Mutational study of an antibody Fv against a DUF1330 protein

The target is a DUF1330 domain-containing protein from Cellvibrionaceae.

Target sequence (residues unprefixed): MSKNNQPAFLLVCGETTGAPMDPEYVKRSAPIAMQTGLMPIAIGEVGNQVEVLEGELPEGVGFVAIEQFPSMDALKEFYHSEQYQSAIPFRKDSFKINFLAAVDGLSQADLEARAKAAAELVE

Starting Fv (heavy chain H: and light chain L:, each numbered sequentially): VH: QVQLVESGAEVKKPGSSVKVSCKASGGTYAYFAISWVRQAPGQGPEWMGGINRNQDETKYAPKFQGRVTITADDFAGTVYMELSSLRSEDTAMYYCAKIFGYLNISPLAVWGKGTTVTVSS VL: QSVLTQPPSVSAAPGQKVTISCSGSSSITGSLSVSWYQQLPGTAPKLLIYDNIFRASGIPDRFSGSKSGTSATLGITGLQTGDEADYYCGTLESRNSLVWVFGGGTKLTVL

Co-folded model of the target and the binder:
């Protein structure tokens, strides 16, 4: 597991079924989402807020989202919690997940190193 | 845990401006969805405006349109609220508050302690 | 135009129950996701209830929320003197908006 000193991001690609969101999913998932510090930073429907510039999304993808957590441990606490796991059956009527992926964020040191490397390529 | 800290109390003269900062901690993007709410003595809270960096959107209450400016410094992880043309009626406690956005739910989940702005001649 | 209306005050004895109502205009009532805030004297507001019925983390179960038709209700049972505070309901003006509206507030006195 990565260290808890940098943010982590949950990448979501999914399809809606057209069914309304089950209130039981919200009831079970919202408290742990709030407790673990989930913050949506991008949410978009394909064809509106999401423009495919190159390549293809998985077939059927209707939305893409990026959720930030304060750390990878917080992200994994959210996902693996009994609270969230108990919500998943109530999500499935409304959403089909194409993928759900956890990604480590870059530290400040990582960002500075990337900026230095980019500057050297230009010079 | 997200925490919000406003800058210190200020005393201002009528006609001047004030700029209050709100430093968010507890996550790199913790400042992305912040509202400003004020509360005059003996009054209820009054929403002034807010910023959503996810959607590159800033909104202001009609009462404050033209006098309030809300900005963010992404490097410092800080949101600022500037109120110009101050009057005695602007004397109040000023709060920043974090919008917790999850699905279709958006409460003001975390509040700073607030900071006092006093406008006196 | 004010969107949310609350009674200006309520009171009850320790150990009793009170309810505080919050009514919206008919133009926004079908979409309301109401949250409730407690403001103890000299402190910042604190989230009690979100999305009409869910308690925020750390809020005891004697605080409850409900919604019926165009009204939301905060219920407080087992009143304690420490519950003496101002209570505000709040909501976003629309789903895709940052624009917040608050009720005028209700002062709870515990006698």
């Amino acid at each position: 597991m990565s260290k808890n000193n940098q943010p982590a991001f949950l990448l979501v690609c999914g399809e809606t079924t057209g069914a309304p969101m089950d209130p039981e999913y919200v009831k079970r998932s919202a408290p742990i989402a709030m407790q673990t510090g989930l913050m949506p930073i991008a949410i978009g429907e394909v064809g509106n807020q999401v423009e495919v510039l190159e390549g293809e999304l998985p077939e059927g993808v209707g939305f893409v989202a990026i959720e930030q957590f304060p750390s990878m441990d917080a992200l994994k606490e959210f996902y693996h919690s009994e609270q969230y796991q108990s919500a998943i059956p109530f999500r499935k009527d409304s959403f089909k997940i194409n993928f759900l992926a956890a990604v480590d964020g870059l530290s400040q040191a990582d960002l500075e190193a990337r900026a230095k490397a980019a500057a050297e390529l230009v010079e | 845990q997200v925490q919000l800290v406003e800058s210190g109390a200020e005393v201002k003269k009528p006609g001047s401006s004030v700029k209050v900062s709100c430093k968010a901690s507890g996550g790199t993007y913790a400042y992305f969805a912040i509202s400003w709410v004020r509360q005059a003595p003996g009054q209820g809270p009054e929403w002034m405006g807010g910023i959503n960096r996810n959607q590159d959107e800033t909104k202001y209450a009609p009462k404050f349109q033209g006098r309030v400016t809300i900005t963010a410094d992404d490097f410092a992880g800080t949101v600022y609220m500037e109120l110009s043309s101050l009057r005695s009626e602007d004397t109040a406690m000023y709060y920043c508050a974090k919008i917790f956005g999850y699905l279709n739910i958006s409460p003001l989940a975390v509040w700073g302690k607030g900071t006092t702005v006093t406008v006196s001649s | 135009q004010s969107v949310l209306t609350q009674p200006p005050s309520v009171s009850a004895a320790p150990g009793q129950k009170v309810t505080i109502s919050c009514s919206g205009s008919s133009s926004i009532t079908g979409s309301l996701s109401v949250s409730w805030y407690q403001q103890l004297p000299g402190t910042a507001p604190k989230l009690l209830i979100y999305d009409n019925i869910f308690r925020a983390s750390g809020i005891p179960d004697r605080f409850s929320g409900s919604k019926s038709g165009t009204s939301a209700t905060l219920g407080i049972t087992g009143l304690q003197t420490g519950d003496e505070a101002d209570y505000y309901c709040g909501t976003l003006e629309s789903r895709n908006s940052l624009v917040w509206v608050f009720g005028g507030g209700t002062k709870l006195t515990v006698l």

All structures and changes in binding described here are computed, not measured.

In the first round, the H:Lys98Asp variant looks like a worse predicted binder than the starting design, which remains the reference. The mutation reverses a charge at the base of CDR-H3, but neither design is placed reliably on the target, so no contact explains the result.

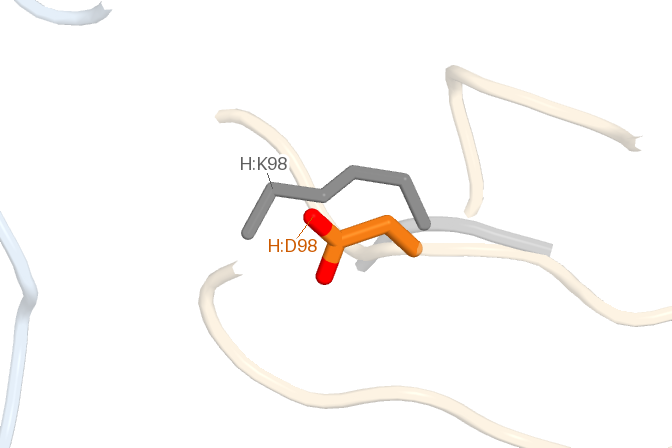
H:Lys98Asp, with the old binder overlaid on the new pose and no target residue near enough to draw; close-ups show old side chains in gray, new ones in orange and target residues in blue. Each close-up shows one of several predicted models, with close polar atoms joined by dashes; the text counts only contacts that most of the models share.

L:Ile53Asp presumably makes the binder superior to the reference, and is carried forward. The model now settles on a pose, although the new carboxylate in CDR-L2 has no lasting contact with the target. Any benefit is probably indirect.

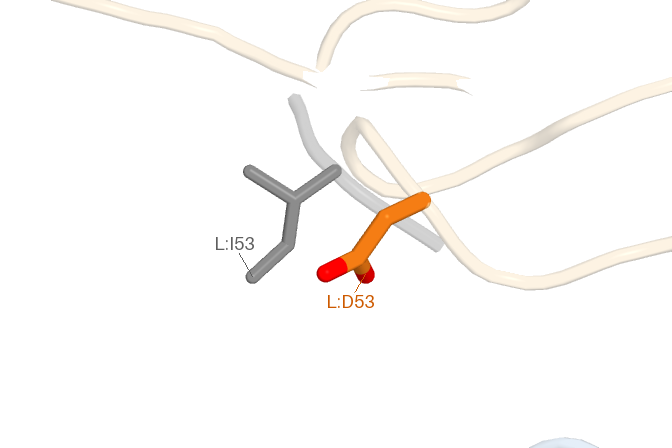
L:Ile53Asp, with no target residue within drawing range.

The binder bearing H:Tyr29Trp+H:Asn104Phe is predicted to underperform the reference. Beforehand, H:Tyr29 in CDR-H1 rests against Ile41 on a target strand, and H:Asn104 in CDR-H3 grazes Val26 on a helix. With both enlarged, the pose becomes uncertain. Excess bulk is a possible cause, but the two mutations cannot be separated.

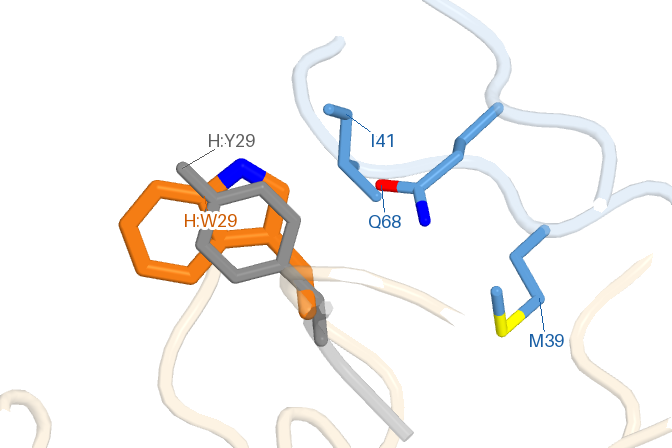
H:Tyr29Trp with target Met39, Ile41 and Gln68.

The H:Gly101Arg variant looks like a better binder in the prediction and becomes the reference. Arginine at this CDR-H3 position only brushes Pro40, as glycine does, while L:Phe54 loses its contact with Pro31. The contacts do not account for the gain, though replacing glycine may stiffen the loop.

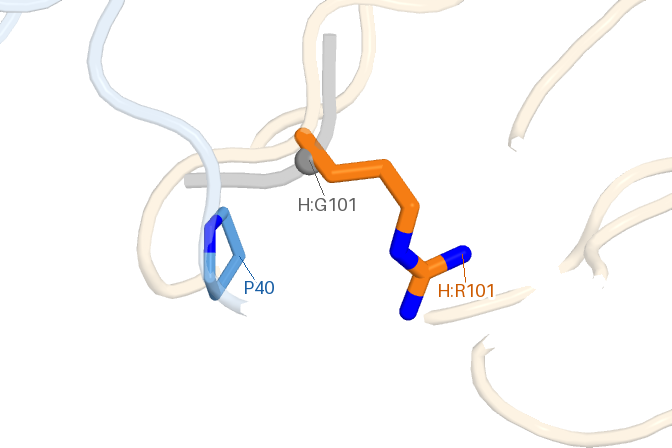
H:Gly101Arg with target Pro40.

In modelled binding, H:Thr28Asn+H:Asn104Trp+L:Tyr50Met is inferior to the reference. H:Trp104 lies against Met21, Pro23 and Val26, and the framework residue L:Met50 reaches Ala30 as well as Met34. In CDR-H1, H:Asn28 trades faint contacts with Pro7 and Gln68 for one with Met39. However, H:Tyr29 leaves Ile41, H:Leu103 leaves Met21, and H:Asn54 loses its hydrogen bond to the Pro40 backbone. The new contacts seem to come at the expense of existing ones.

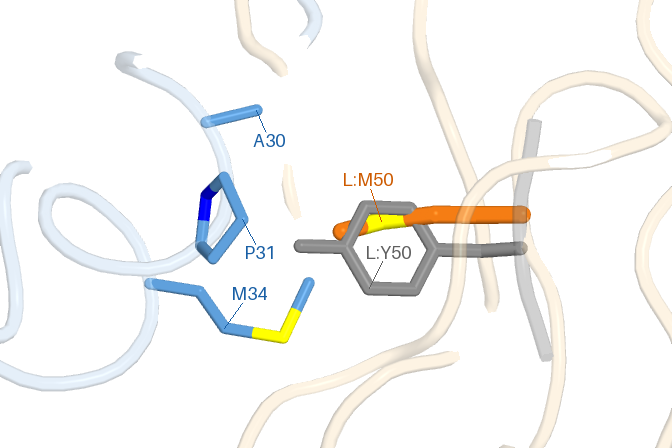
L:Tyr50Met with target Ala30, Pro31 and Met34.

The binder bearing H:Leu103Met+H:Asn104Tyr is predicted to perform like the reference and is not kept. In CDR-H3, methionine retains leucine's contacts with Tyr25 and Val26 but misses Met21, while tyrosine sits more firmly on Val26 than asparagine does. The H:Asn54 hydrogen bond again disappears. Gains and losses may simply cancel.

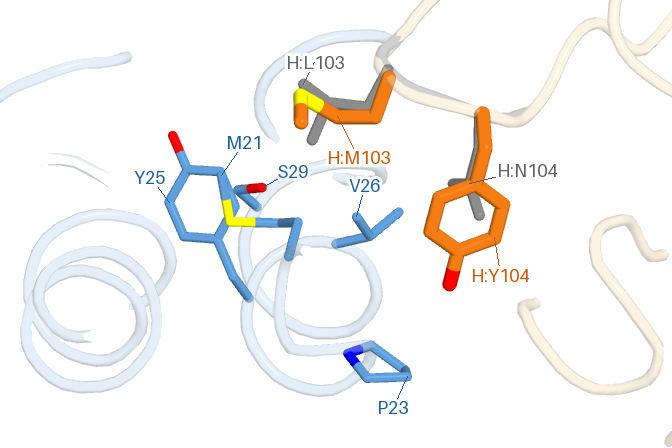
H:Leu103Met+H:Asn104Tyr with target Met21, Pro23, Tyr25, Val26 and Ser29.

The H:Thr28Ala variant looks neither better nor worse in predicted binding, so the reference stands. Threonine only skims Pro7 and Gln68, and alanine still skims Gln68. The hydroxyl and branching evidently contribute little at this edge of the interface.

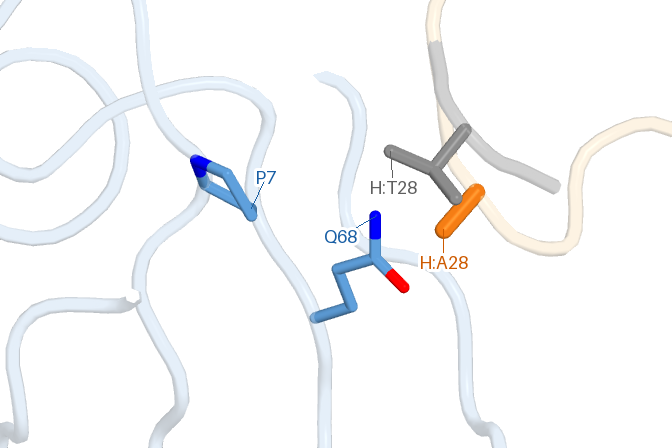
H:Thr28Ala with target Pro7 and Gln68.

H:Leu103Phe+L:Leu32Arg presumably leaves the binder on par with the reference, and is set aside. Phenylalanine keeps Met21, Tyr25 and Val26 and extends to Phe95, so this hydrophobic patch appears to have room for a ring. The H:Asn54 hydrogen bond is lost, and neither residue at L:32 in CDR-L1 engages the target consistently.

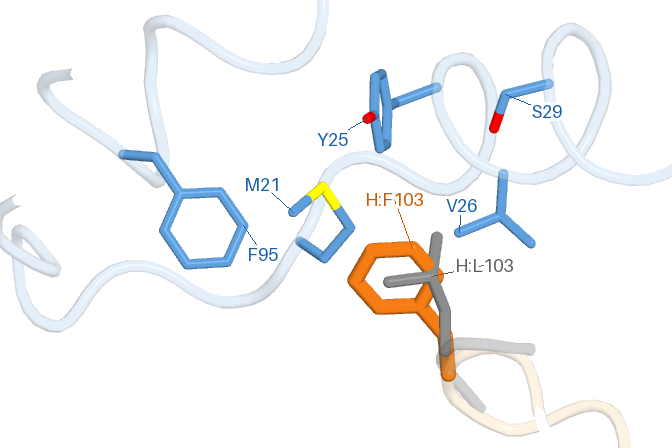
H:Leu103Phe with target Met21, Tyr25, Val26, Ser29 and Phe95.

The binder bearing H:Asn54Ala+H:Tyr102Glu+H:Leu103Tyr is predicted to underperform the reference by a wide margin, and has no dependable pose. In the reference, H:Tyr102 of CDR-H3 hydrogen-bonds to Ser29 and nestles against Ser29, Ala30, Ala33 and Leu38. A carboxylate would suit that mostly nonpolar surface poorly. It is a plausible culprit, although the variant also removes the Pro40 hydrogen bond and brings a hydroxyl to the patch under H:103.

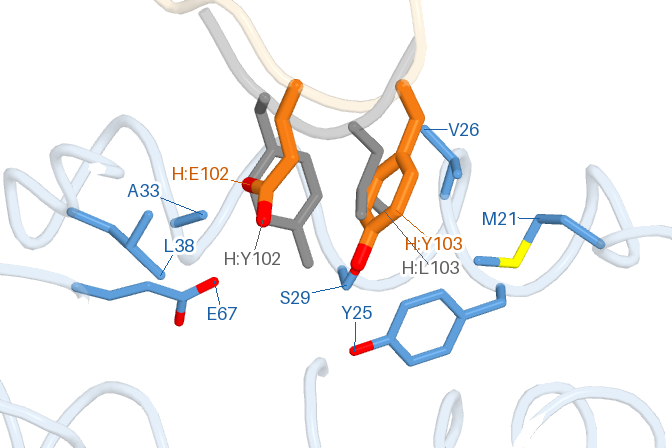
H:Tyr102Glu+H:Leu103Tyr with target Met21, Tyr25, Val26, Ser29, Ala33, Leu38 and Glu67.

The H:Asn54Ile+H:Leu103Phe+L:Phe54Ile variant looks like a better predicted binder, and all three mutations enter the reference. In CDR-H2, H:Ile54 exchanges the backbone hydrogen bond for nonpolar contact with Met39 and Ile41. H:Phe103 covers Met21, Tyr25 and Val26, as leucine does. In CDR-L2, L:Ile54 keeps Lys27 but gives up Val26 and Ala30. Elsewhere, H:Phe32 gains Met39 and H:Tyr102 gains Val26, while H:Tyr29 loses Ile41 and H:Ile105 loses Val26. Hydrophobic coverage of the strand may help, but no mutation can be credited alone.

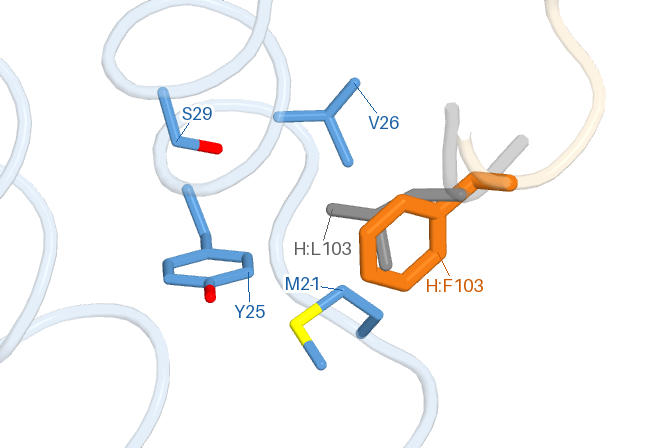
H:Leu103Phe with target Met21, Tyr25, Val26 and Ser29.

In terms of computed binding, L:Tyr50His makes the design far inferior to the reference. The framework tyrosine lies against Ala30 and Met34, whereas histidine retains only Met34. A smaller, more polar ring probably covers this nonpolar face of the helix less well.

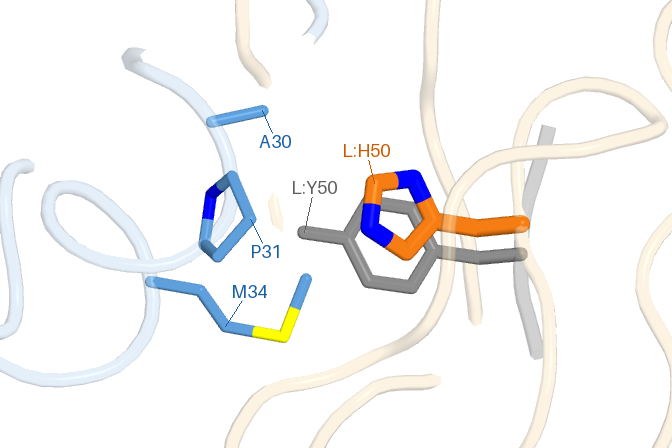
L:Tyr50His with target Ala30, Pro31 and Met34.

The binder bearing H:Phe100Arg is predicted to fall far short of the reference. The phenylalanine in CDR-H3 sits against Ala33 and Met34, and with arginine the model no longer finds a convincing pose. These side chains offer a charge no partner, which suggests that the site needs a hydrophobic residue.

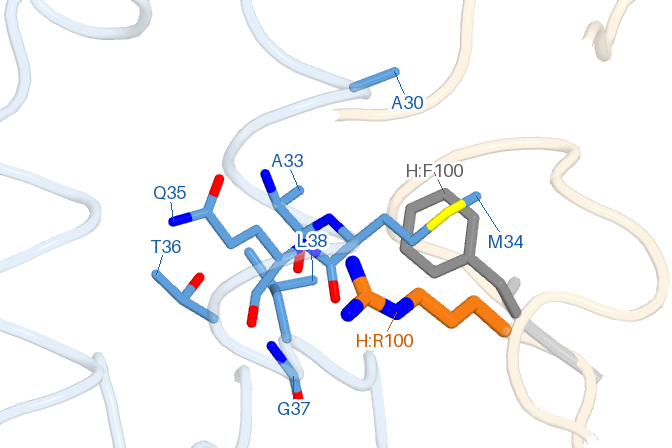
H:Phe100Arg, overlaid on the earlier design's pose, with target Ala30 and Ala33 through Leu38.

The H:Tyr102Met variant looks like a much worse binder in the prediction. Methionine still touches Ser29 and Ala30, but loses Val26, Ala33, Leu38 and the hydrogen bond to Ser29. Hydrophobicity alone therefore seems insufficient, and tyrosine probably contributes through its broad ring, its hydroxyl or both.

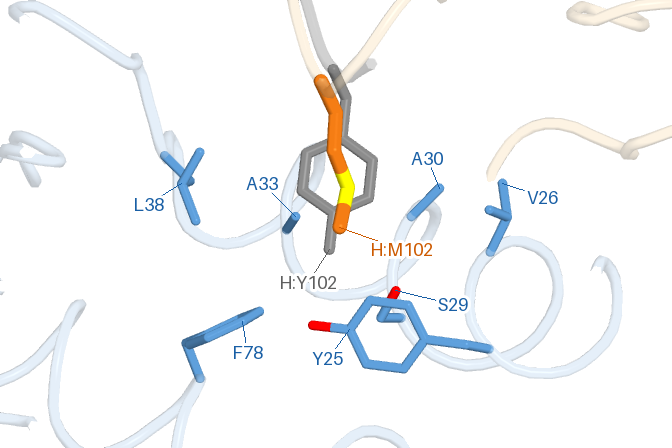
H:Tyr102Met with target Tyr25, Val26, Ser29, Ala30, Ala33, Leu38 and Phe78.

H:Ala33Val+H:Ala109Asp presumably makes the binder superior to the reference, and both mutations are retained. H:33 in CDR-H1 has no persistent target contact before or after, and H:Asp109 in CDR-H3 adjoins Met34 just as alanine does. The contacts leave the gain unexplained, though an effect on loop conformation is conceivable.

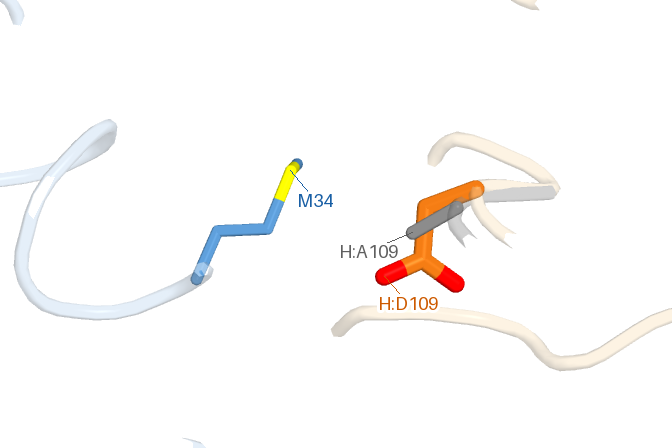
H:Ala109Asp with target Met34.

The binder bearing H:Phe100Ile+H:Tyr102Ser is predicted to perform far below the reference, and its pose is unresolved. Both rings that cover the helix from Ser29 to Met34 are gone. Isoleucine remains hydrophobic and serine keeps a hydroxyl, but together they presumably lack the reach and surface of the aromatic pair.

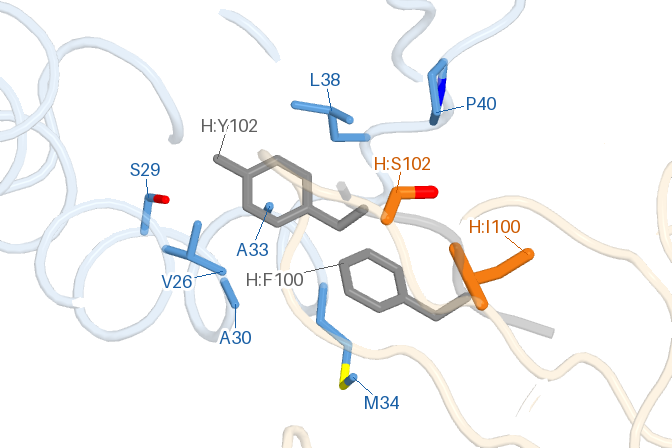
H:Phe100Ile+H:Tyr102Ser, overlaid on the earlier design's pose, with target Val26, Ser29, Ala30, Ala33, Met34, Leu38 and Pro40.

The H:Tyr29Asn+H:Phe32Leu+H:Asn104Tyr variant looks like neither a better nor a worse predicted binder, and the reference is unchanged. In CDR-H1, H:Asn29 hydrogen-bonds to the Gly37 backbone where tyrosine has no stable contact, and H:Leu32 firms up a slight contact with Met39. H:Tyr104 does likewise with Val26, and L:Asp51 gains a salt bridge and a backbone hydrogen bond with Lys27. The added polar contacts may only repay the cost of displacing water.

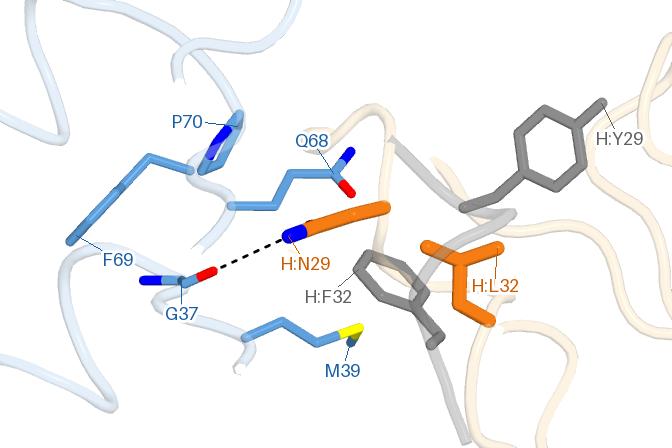
H:Tyr29Asn+H:Phe32Leu, with the old binder overlaid on the new pose, alongside target Gly37, Met39, Gln68, Phe69 and Pro70.

The best design thus carries H:Ala33Val, H:Asn54Ile, H:Gly101Arg, H:Leu103Phe, H:Ala109Asp, L:Ile53Asp and L:Phe54Ile. It is predicted to bind far better than the starting design, with moderate confidence in the modelled interface.

Final sequence: VH: QVQLVESGAEVKKPGSSVKVSCKASGGTYAYFVISWVRQAPGQGPEWMGGINRIQDETKYAPKFQGRVTITADDFAGTVYMELSSLRSEDTAMYYCAKIFRYFNISPLDVWGKGTTVTVSS VL: QSVLTQPPSVSAAPGQKVTISCSGSSSITGSLSVSWYQQLPGTAPKLLIYDNDIRASGIPDRFSGSKSGTSATLGITGLQTGDEADYYCGTLESRNSLVWVFGGGTKLTVL

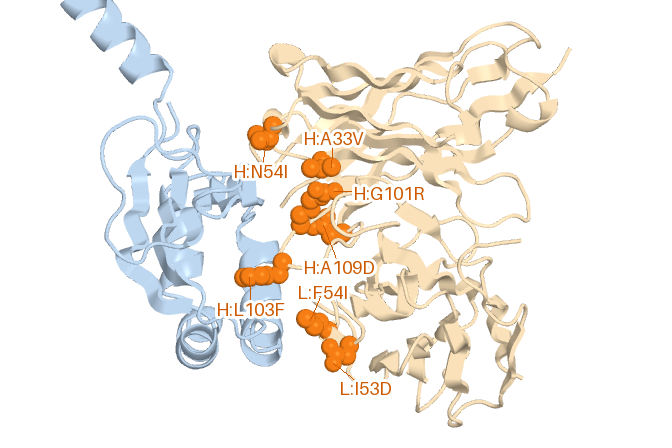
The final complex, with the target in pale blue, the binder in pale orange and side chains that differ from the start as orange spheres.

The predictions favor a binder that covers the target's helical surface from Tyr25 to Met34 with large, mostly aromatic side chains. The clearest preferences are for tyrosine at H:102, which bonds to Ser29 and spans Ala30, Ala33 and Leu38, phenylalanine at H:100 against Ala33 and Met34, and tyrosine at L:50 against Met34. H:103 is more permissive, accommodating leucine, methionine or phenylalanine, the last of which reaches Met21, Tyr25, Val26 and Phe95.

Around this core, the favored design places H:Ile105 on Val26, L:Leu47 and H:Asp109 by Met34, L:Ile54 on Lys27, H:Ile54 on Ile41, and H:Tyr31 on Met39 and Gln68. It also keeps L:Asp53, H:Arg101 and the pairing of H:Val33 with H:Asp109, whose predicted benefits have no evident basis in contacts. The predictions argue against charged or smaller replacements for the three core aromatics, and against aspartate at H:98. They give no reason to add bulk at H:104 or hydrogen bonds at the rim, since no variant that does so improves on its reference.